Designing a nanobody against a PTS EIIB domain

The target is a PTS EIIB type-2 domain-containing protein from Bacillota, and the sequence may represent only one domain of it.

Target: MKIACVCAMGLGSSLILRMTVETALKQLHMKDVEVEVVDTSTARGSQADIIVSSHSFCEQLSDMGVAMIEVVNYTDANYIKEQLQKILFAQ

Starting nanobody: QVQLQESGGGLVQAGGSLRLSCAASGSTSSINAMGWYRQAPGKQRELVAVIVSGATRYADSVKGRFTISRDNAKNTVYLQMDSLRPEDTAVYYCNARIISYDSEDYWGQGTQVTVSS

Structure prediction before any mutation:
Amino acid sequence: MKIACVCAMGLGSSLILRMTVETALKQLHMKDVEVEVVDTSTARGSQADIIVSSHSFCEQLSDMGVAMIEVVNYTDANYIKEQLQKILFAQ
Amino acid sequence: QVQLQESGGGLVQAGGSLRLSCAASGSTSSINAMGWYRQAPGKQRELVAVIVSGATRYADSVKGRFTISRDNAKNTVYLQMDSLRPEDTAVYYCNARIISYDSEDYWGQGTQVTVSS
């Protein structure tokens, strides 16, 4: 399974978002998930199952039909965990 | 559009083993998640084991005893259940999920697993 974190040129914010996603996956006890940081053009060519990004990037990529997690607070692992649970697992 | 057929449930003594199977048919090419949920009488349905594009998650209560696997060529998911306990007694439901912008769930009819002491 592949998750794409789509970020602008800010390397610090990109690393923070990836770490937050990885923290959420660990709290879900998920194994064998690939997490990548990519730009929008690379995201379109990726085979990501889920995109995690800001509102503006999620809107730009909305035509892909891929499940998305829109984040405001890049350090909010609990929010990302909740969104992953909703996307990945039956209620 | 997707039909799920479960098999392999039944009655078994504690410490025994069962293997559940769930075959998907119909429009199966977009299914990227398959798994097992269970519901005991008077309890909420709970996740047992799920496989999502090779990534796995198990309920804490079954780790080390249950193993999920998927045969993509057959669109079939398996649950190997070893060291069964009476508390594993439940109806086990197969689930298939299409993960997308607007995700879809499909459910099997359920198969009874009864573990006697």

The site consists mostly of loops, with some helix and strand. It brings together the target's M1, L28 to V33, D49, I50, G65 to A67, and K86 to A90. Both chains are numbered sequentially, without an antibody numbering scheme. Nothing here is measured: the structures are predicted, and every effect on binding is a computational judgment of the modelled interface.

Edits always name binder residues. Each mutant is built on and compared with the current lead, initially the starting nanobody.

Problem. G54 in CDR2 grazes the target's D32, and S100 in CDR3 grazes its G65 to A67. What does G54R/S100G do?

Solution. It is predicted to weaken binding greatly, and no reliable pose emerges. Removing one glycine and adding another may disturb both loops, but the edits cannot be separated.

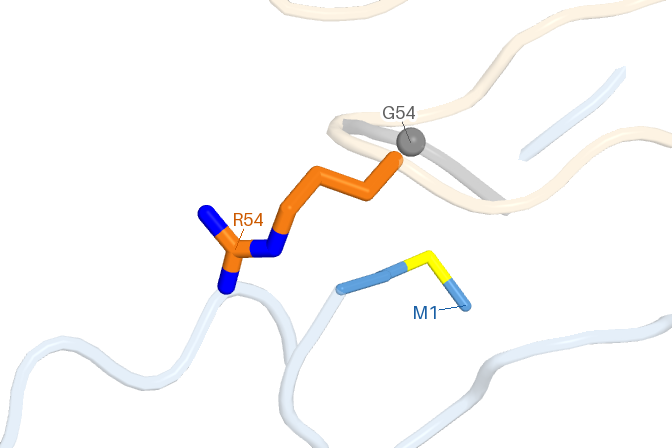
G54R near the target's M1, laid onto the earlier pose, with the old side chain gray, the new one orange and target residues blue. Dashes in these pictures mark polar contacts in a single prediction; the description keeps to bonds found in a majority of the models.

Problem. S53 in CDR2 lies against the target's M1, and their backbones share a hydrogen bond. How does S53N fare?

Solution. It is expected to help and becomes the current lead. Asparagine keeps both interactions and adds a hydrogen bond to the target's D49, probably because its amide reaches farther than serine's hydroxyl.

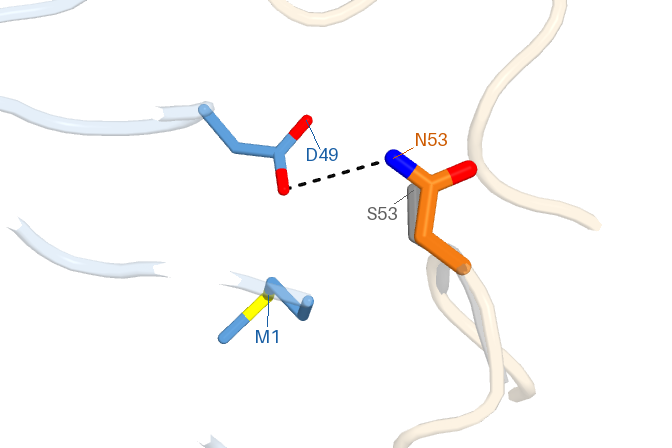
S53N with the target's M1 and D49.

Problem. In CDR2, T56 pairs backbones with the target's K31. R57 hydrogen-bonds to the target's L28 backbone and touches L28, M30 and F89. What follows from T56Y/R57W?

Solution. The predicted effect is positive, and both edits are carried forward. The hydrogen bonds survive, Y56 lies along K31 and D32, and W57 rests against M30 and F89. The binder's V52 also gains M30 and L88, and its A55 gains M1. The rings plausibly cover more nonpolar surface, though neither can be credited alone.

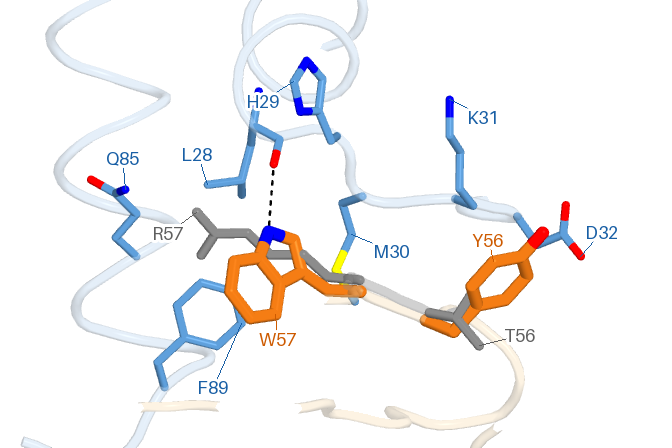
T56Y/R57W with the target's L28 to D32, Q85 and F89.

Problem. V52 in CDR2 sits among the target's M1, M30 and L88, while N53 bonds to its M1 and D49. Does V52I/N53R change anything?

Solution. The predicted effect is about neutral, so the current lead stays. I52 keeps the same neighbors, and R53 forms a salt bridge with D49. One polar link may simply substitute for another.

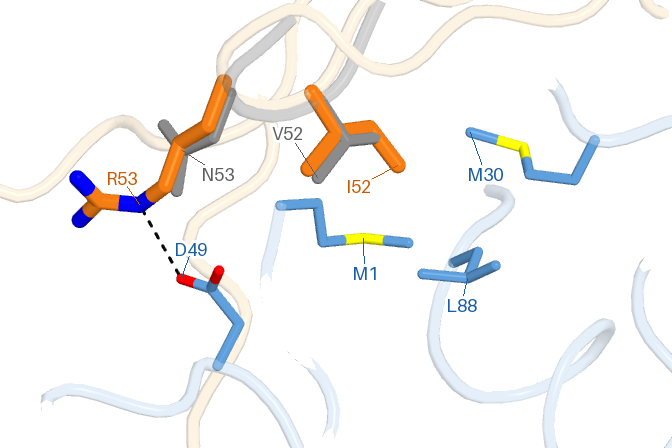
V52I/N53R with the target's M1, M30, D49 and L88.

Problem. Neither I31 in CDR1 nor D102 in CDR3 touches the target consistently. What about I31P/D102P?

Solution. This mutant is superior by the score and becomes the current lead. Neither proline makes a lasting contact, while the binder's I99 leaves L88 and its Y101 loses its backbone bond and close fit to G65. Contacts do not explain the gain, though proline may stiffen a loop in a useful shape.

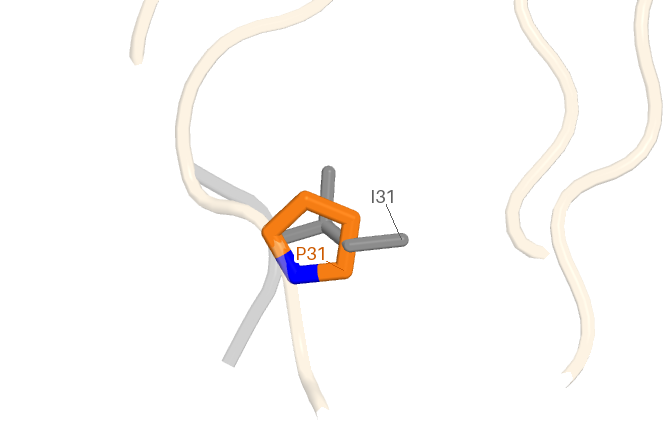
I31P, with no target residue close enough to draw.

Problem. In CDR3, S103 brushes the target's I87 and D105 brushes its A90. What is the effect of S103T/D105E?

Solution. It is computed to be strongly unfavorable. T103 has no regular partner, and E105 settles against A90. These small shifts do not account for the drop.

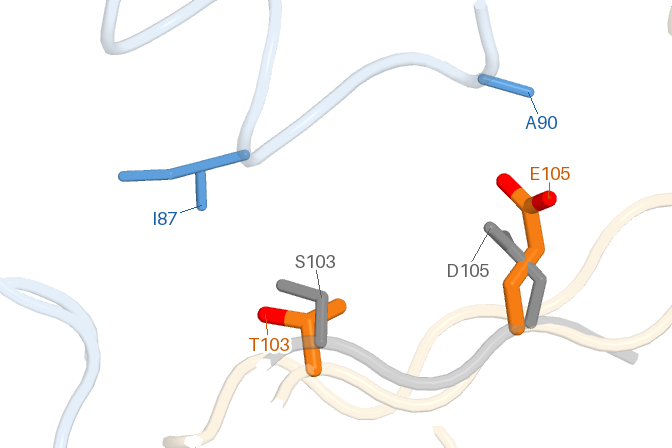
S103T/D105E with the target's I87 and A90.

Problem. A55 in CDR2 touches the target's M1 and V33, and D105 lies at the edge of its A90. How does A55L/D105S compare?

Solution. It is far inferior by the score. L55 trades V33 for M30, and S105 remains peripheral. The binder's N95 and R97 reach A90, but V52 loses M30 and N53 loses its hold on M1. Leucine may push CDR2 out of place, although serine could contribute to the loss.

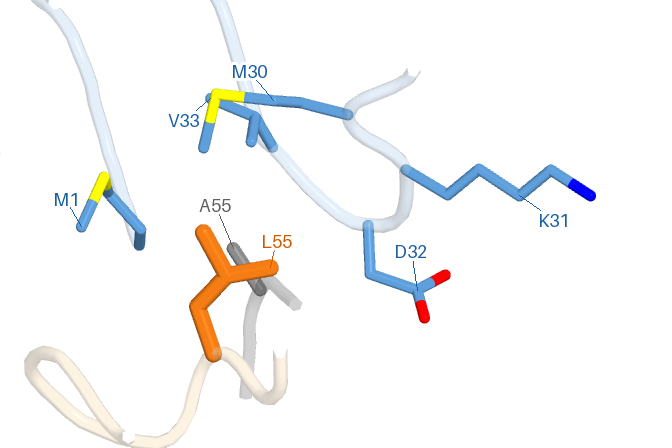
A55L with the target's M1 and M30 to V33.

Problem. I99 in CDR3 rests on the target's I87, with D105 again near A90. What comes of I99V/D105W?

Solution. It is expected to hurt badly. The shorter V99 only skims its neighbors. W105 covers the target's L88 to A90, while the binder's R97 stops resting on F89, so the ring may be displacing a more useful contact.

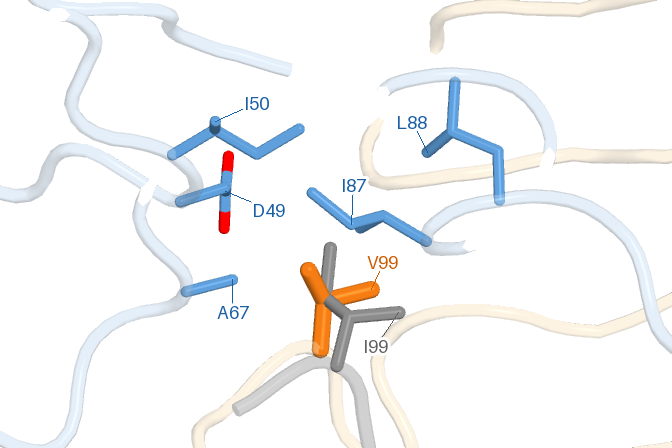
I99V with the target's D49, I50, A67, I87 and L88.

Problem. R97 in CDR3 lies against the target's F89 and hydrogen-bonds to its backbone. What happens with R97L?

Solution. The predicted effect is strongly negative, with no dependable pose. Leucine is hydrophobic but shorter, and its side chain donates no hydrogen bond, which suggests that arginine's reach and polar tip matter.

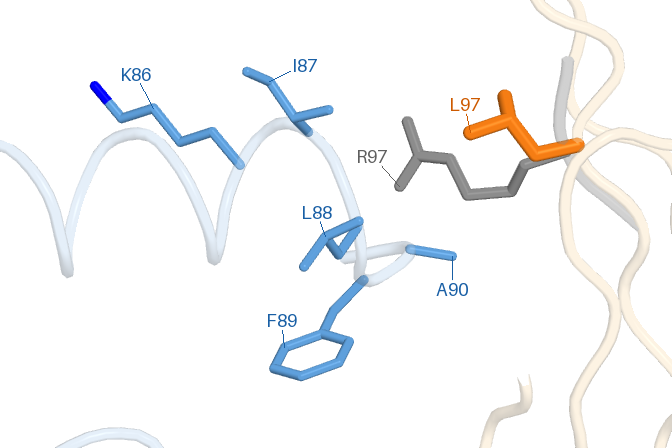
R97L laid onto the earlier pose, with the target's K86 to A90.

Problem. S100 makes only light contact with the target's G65 to A67. What does S100A do?

Solution. It is predicted to weaken binding. Alanine still skims G65 and A67, so contacts say little. The missing hydroxyl may have supported the shape of CDR3.

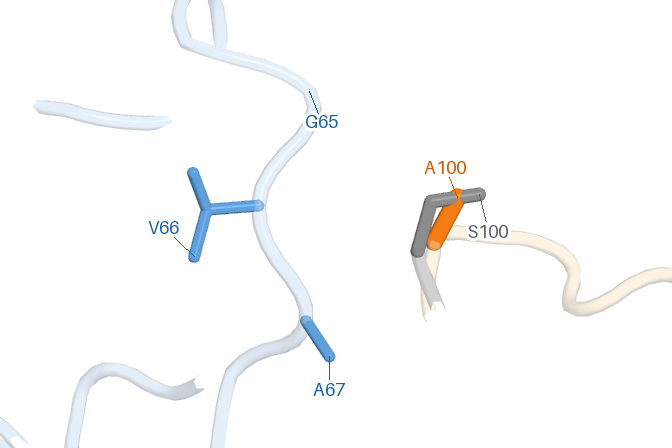
S100A with the target's G65, V66 and A67.

Problem. N53 links the target's M1 and D49. How does N53W fare?

Solution. It is computed to be very unfavorable. Tryptophan keeps the M1 backbone bond and spreads over D49, I50 and L88, and new contacts appear elsewhere. But the D49 hydrogen bond goes, the binder's V52 loses M1 and M30, and its A55 loses V33. The broad ring probably unseats CDR2.

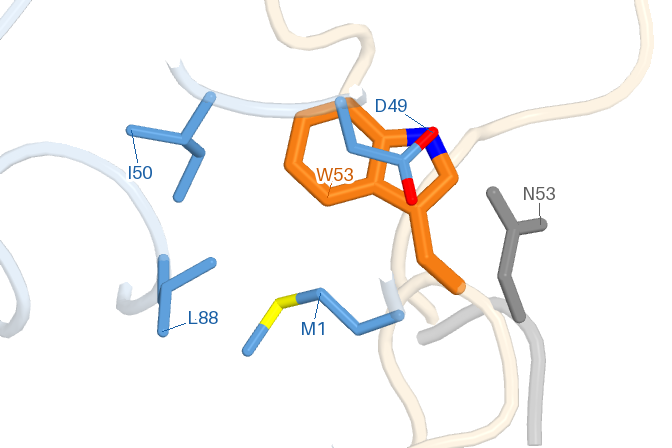
N53W with the target's M1, D49, I50 and L88.

Problem. Y56 lies along the target's K31 and D32 and bonds to the K31 backbone. What is expected of Y56K?

Solution. It is expected to hurt considerably. Lysine only grazes H29 to K31, losing the backbone bond and making no salt bridge with D32. The binder's V52 and A55 lose M30 and V33 respectively, suggesting that the ring helps seat the loop.

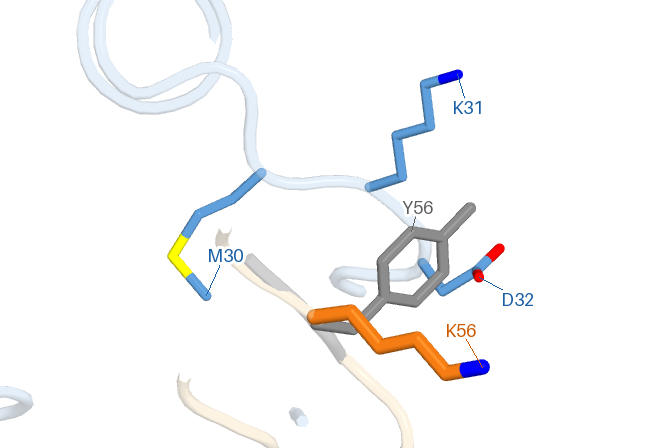
Y56K with the target's M30, K31 and D32.

Problem. V50 in CDR2 touches the target's F89, and Y56 covers its K31 and D32. Where does V50I/Y56E stand?

Solution. It is much inferior by the score. I50 still meets F89. E56 keeps the backbone bond but brings negative charge near D32, and CDR2 loosens from M30 and V33. Repulsion is plausible, but either edit could be responsible.

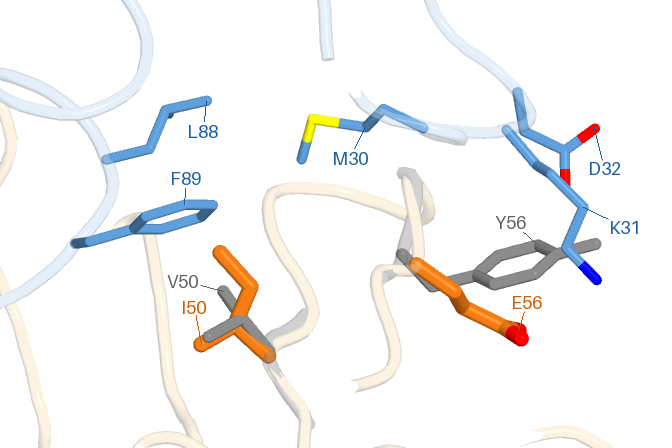
V50I/Y56E with the target's M30 to D32, L88 and F89.

Problem. N53 engages the target's M1 and D49, and I99 its I87. What does N53L/I99Y bring?

Solution. Binding is predicted to weaken sharply, and the pose is uncertain. Leucine cannot hydrogen-bond to D49 and tyrosine may crowd CDR3, but their shares are unknown.

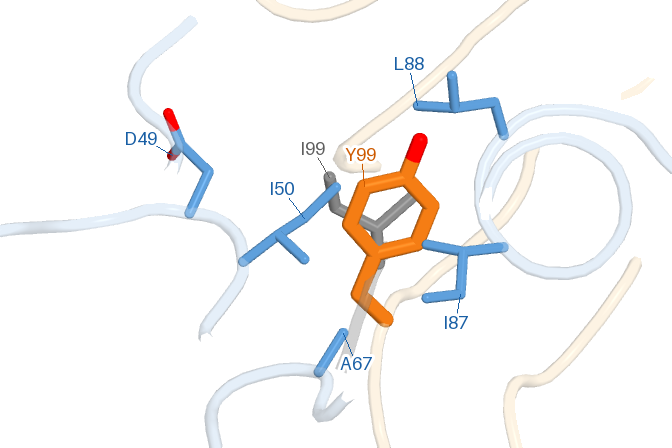
I99Y with the target's D49, I50, A67, I87 and L88.

Problem. Y101 in CDR3 now just skims the target's G65 to A67. What about Y101H?

Solution. The predicted effect is negative. Histidine restores the backbone bond with G65, but the binder's R97 shifts from F89 toward I87. That exchange may cost more than the bond returns.

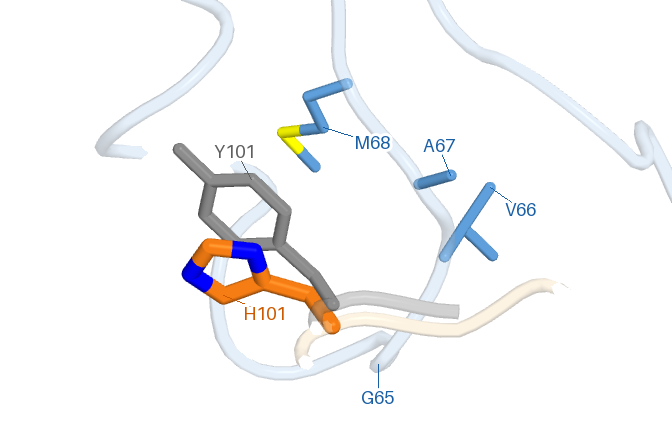
Y101H with the target's G65 to M68.

Problem. V50 rests against the target's F89. What does V50I do alone?

Solution. It is computed to be highly unfavorable. Isoleucine still touches F89, but the binder's R97 no longer lies against that residue. One extra methyl group may overfill the space, and this edit could by itself explain the V50I/Y56E result.

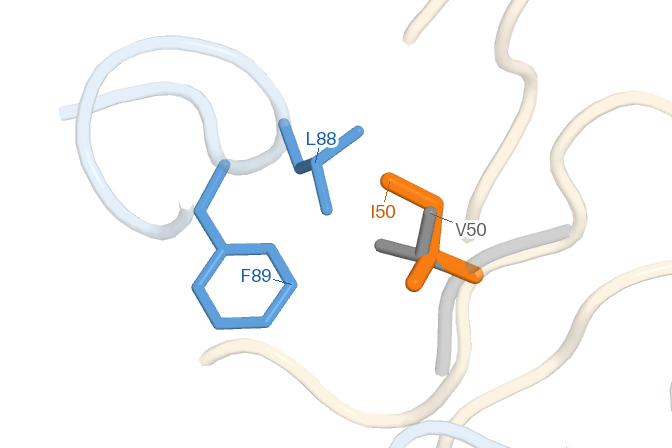
V50I with the target's L88 and F89.

Problem. Y56 engages the target's K31 and D32, and R97 its F89. How does Y56T/R97L compare?

Solution. It is expected to hurt greatly and yields no trustworthy pose. R97L does the same alone, so the return to threonine cannot be judged.

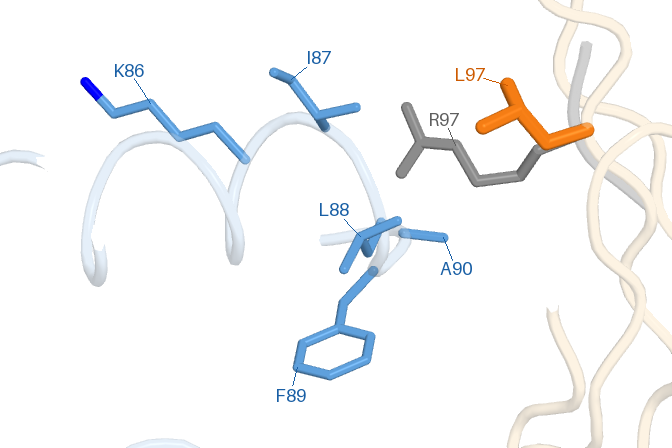
R97L laid onto the earlier pose, beside the target's K86 to A90.

Problem. N53 pairs with the target's M1 backbone and D49 side chain. What follows from N53Y?

Solution. The predicted effect is large and negative. Tyrosine touches M1, D49 and L88 but keeps neither hydrogen bond, and V52 and A55 lose the same contacts as with tryptophan. Since arginine is tolerated alongside V52I, the trouble is probably ring bulk rather than length.

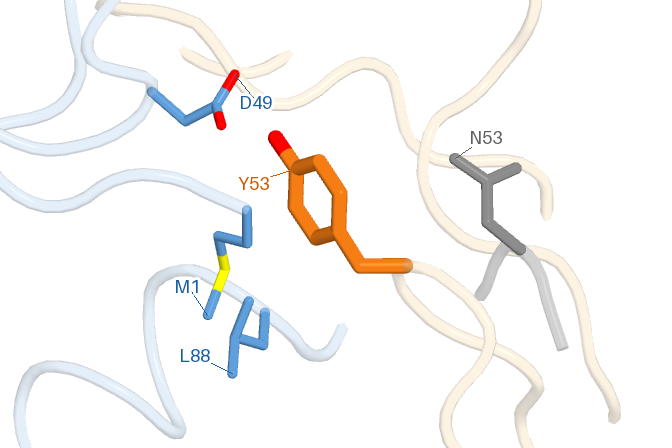
N53Y with the target's M1, D49 and L88, with the old binder laid onto the new pose.

Problem. V52 nestles among the target's M1, M30 and L88, and D105 brushes its A90. What does V52F/D105I do?

Solution. It is predicted to weaken binding severely, with no credible pose. Phenylalanine may be too large for a spot that accepts isoleucine. However, every mutant that replaces D105 also fares poorly, always alongside another edit, so the cause stays open.

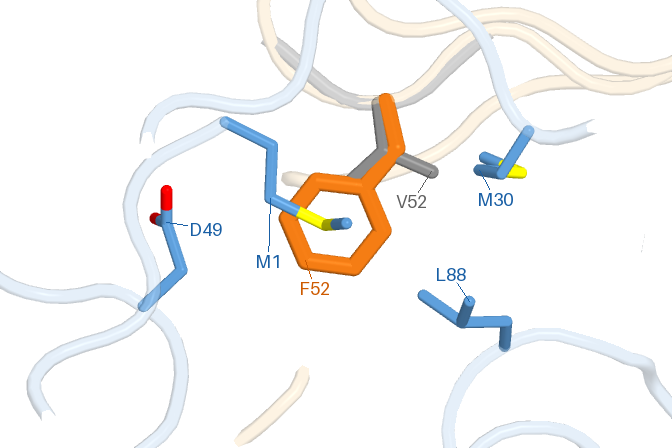
V52F with the target's M1, M30, D49 and L88.

The best design overall carries I31P/S53N/T56Y/R57W/D102P. It is far superior to the start by the score, and its interface is predicted with confidence.

Final nanobody: QVQLQESGGGLVQAGGSLRLSCAASGSTSSPNAMGWYRQAPGKQRELVAVIVNGAYWYADSVKGRFTISRDNAKNTVYLQMDSLRPEDTAVYYCNARIISYPSEDYWGQGTQVTVSS

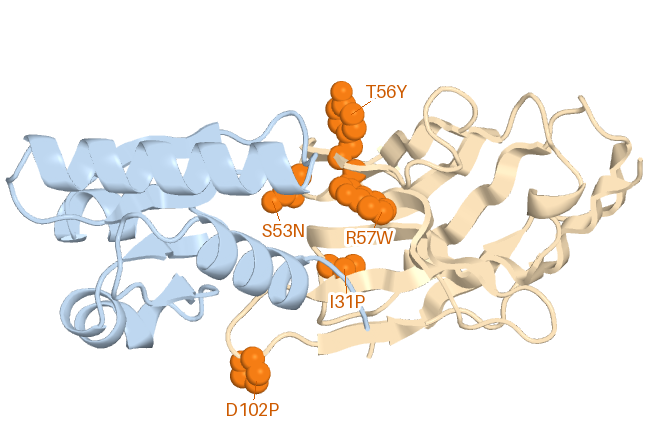
The final complex, with the target pale blue, the binder pale orange and the side chains that differ from the start as orange spheres.

The predictions favor a binder that fits closely around the target's F89, using framework L47, a compact V50, W57, and R97 with its hydrogen bond to the F89 backbone. Framework Y37 and W107 hold the neighboring A90, and I99 meets I87.

Along CDR2, they favor a modest aliphatic side chain at 52 for the target's M1, M30 and L88, a nonaromatic hydrogen-bond donor at 53 for D49, and a small residue such as alanine at 55. Aromatics at 56 and 57 suit the stretch from L28 to D32, with hydrogen bonds to the L28 and K31 backbone. The prolines at 31 and 102 are favored as a pair, and S100, Y101 and, less certainly, D105 are worth keeping despite their light contact.

The predictions argue against extra bulk at 50, rings at 53, lysine or possibly glutamate at 56, and leucine at 97. Added contacts are not expected to pay if they pull CDR2 away from M1 and M30, or R97 away from F89.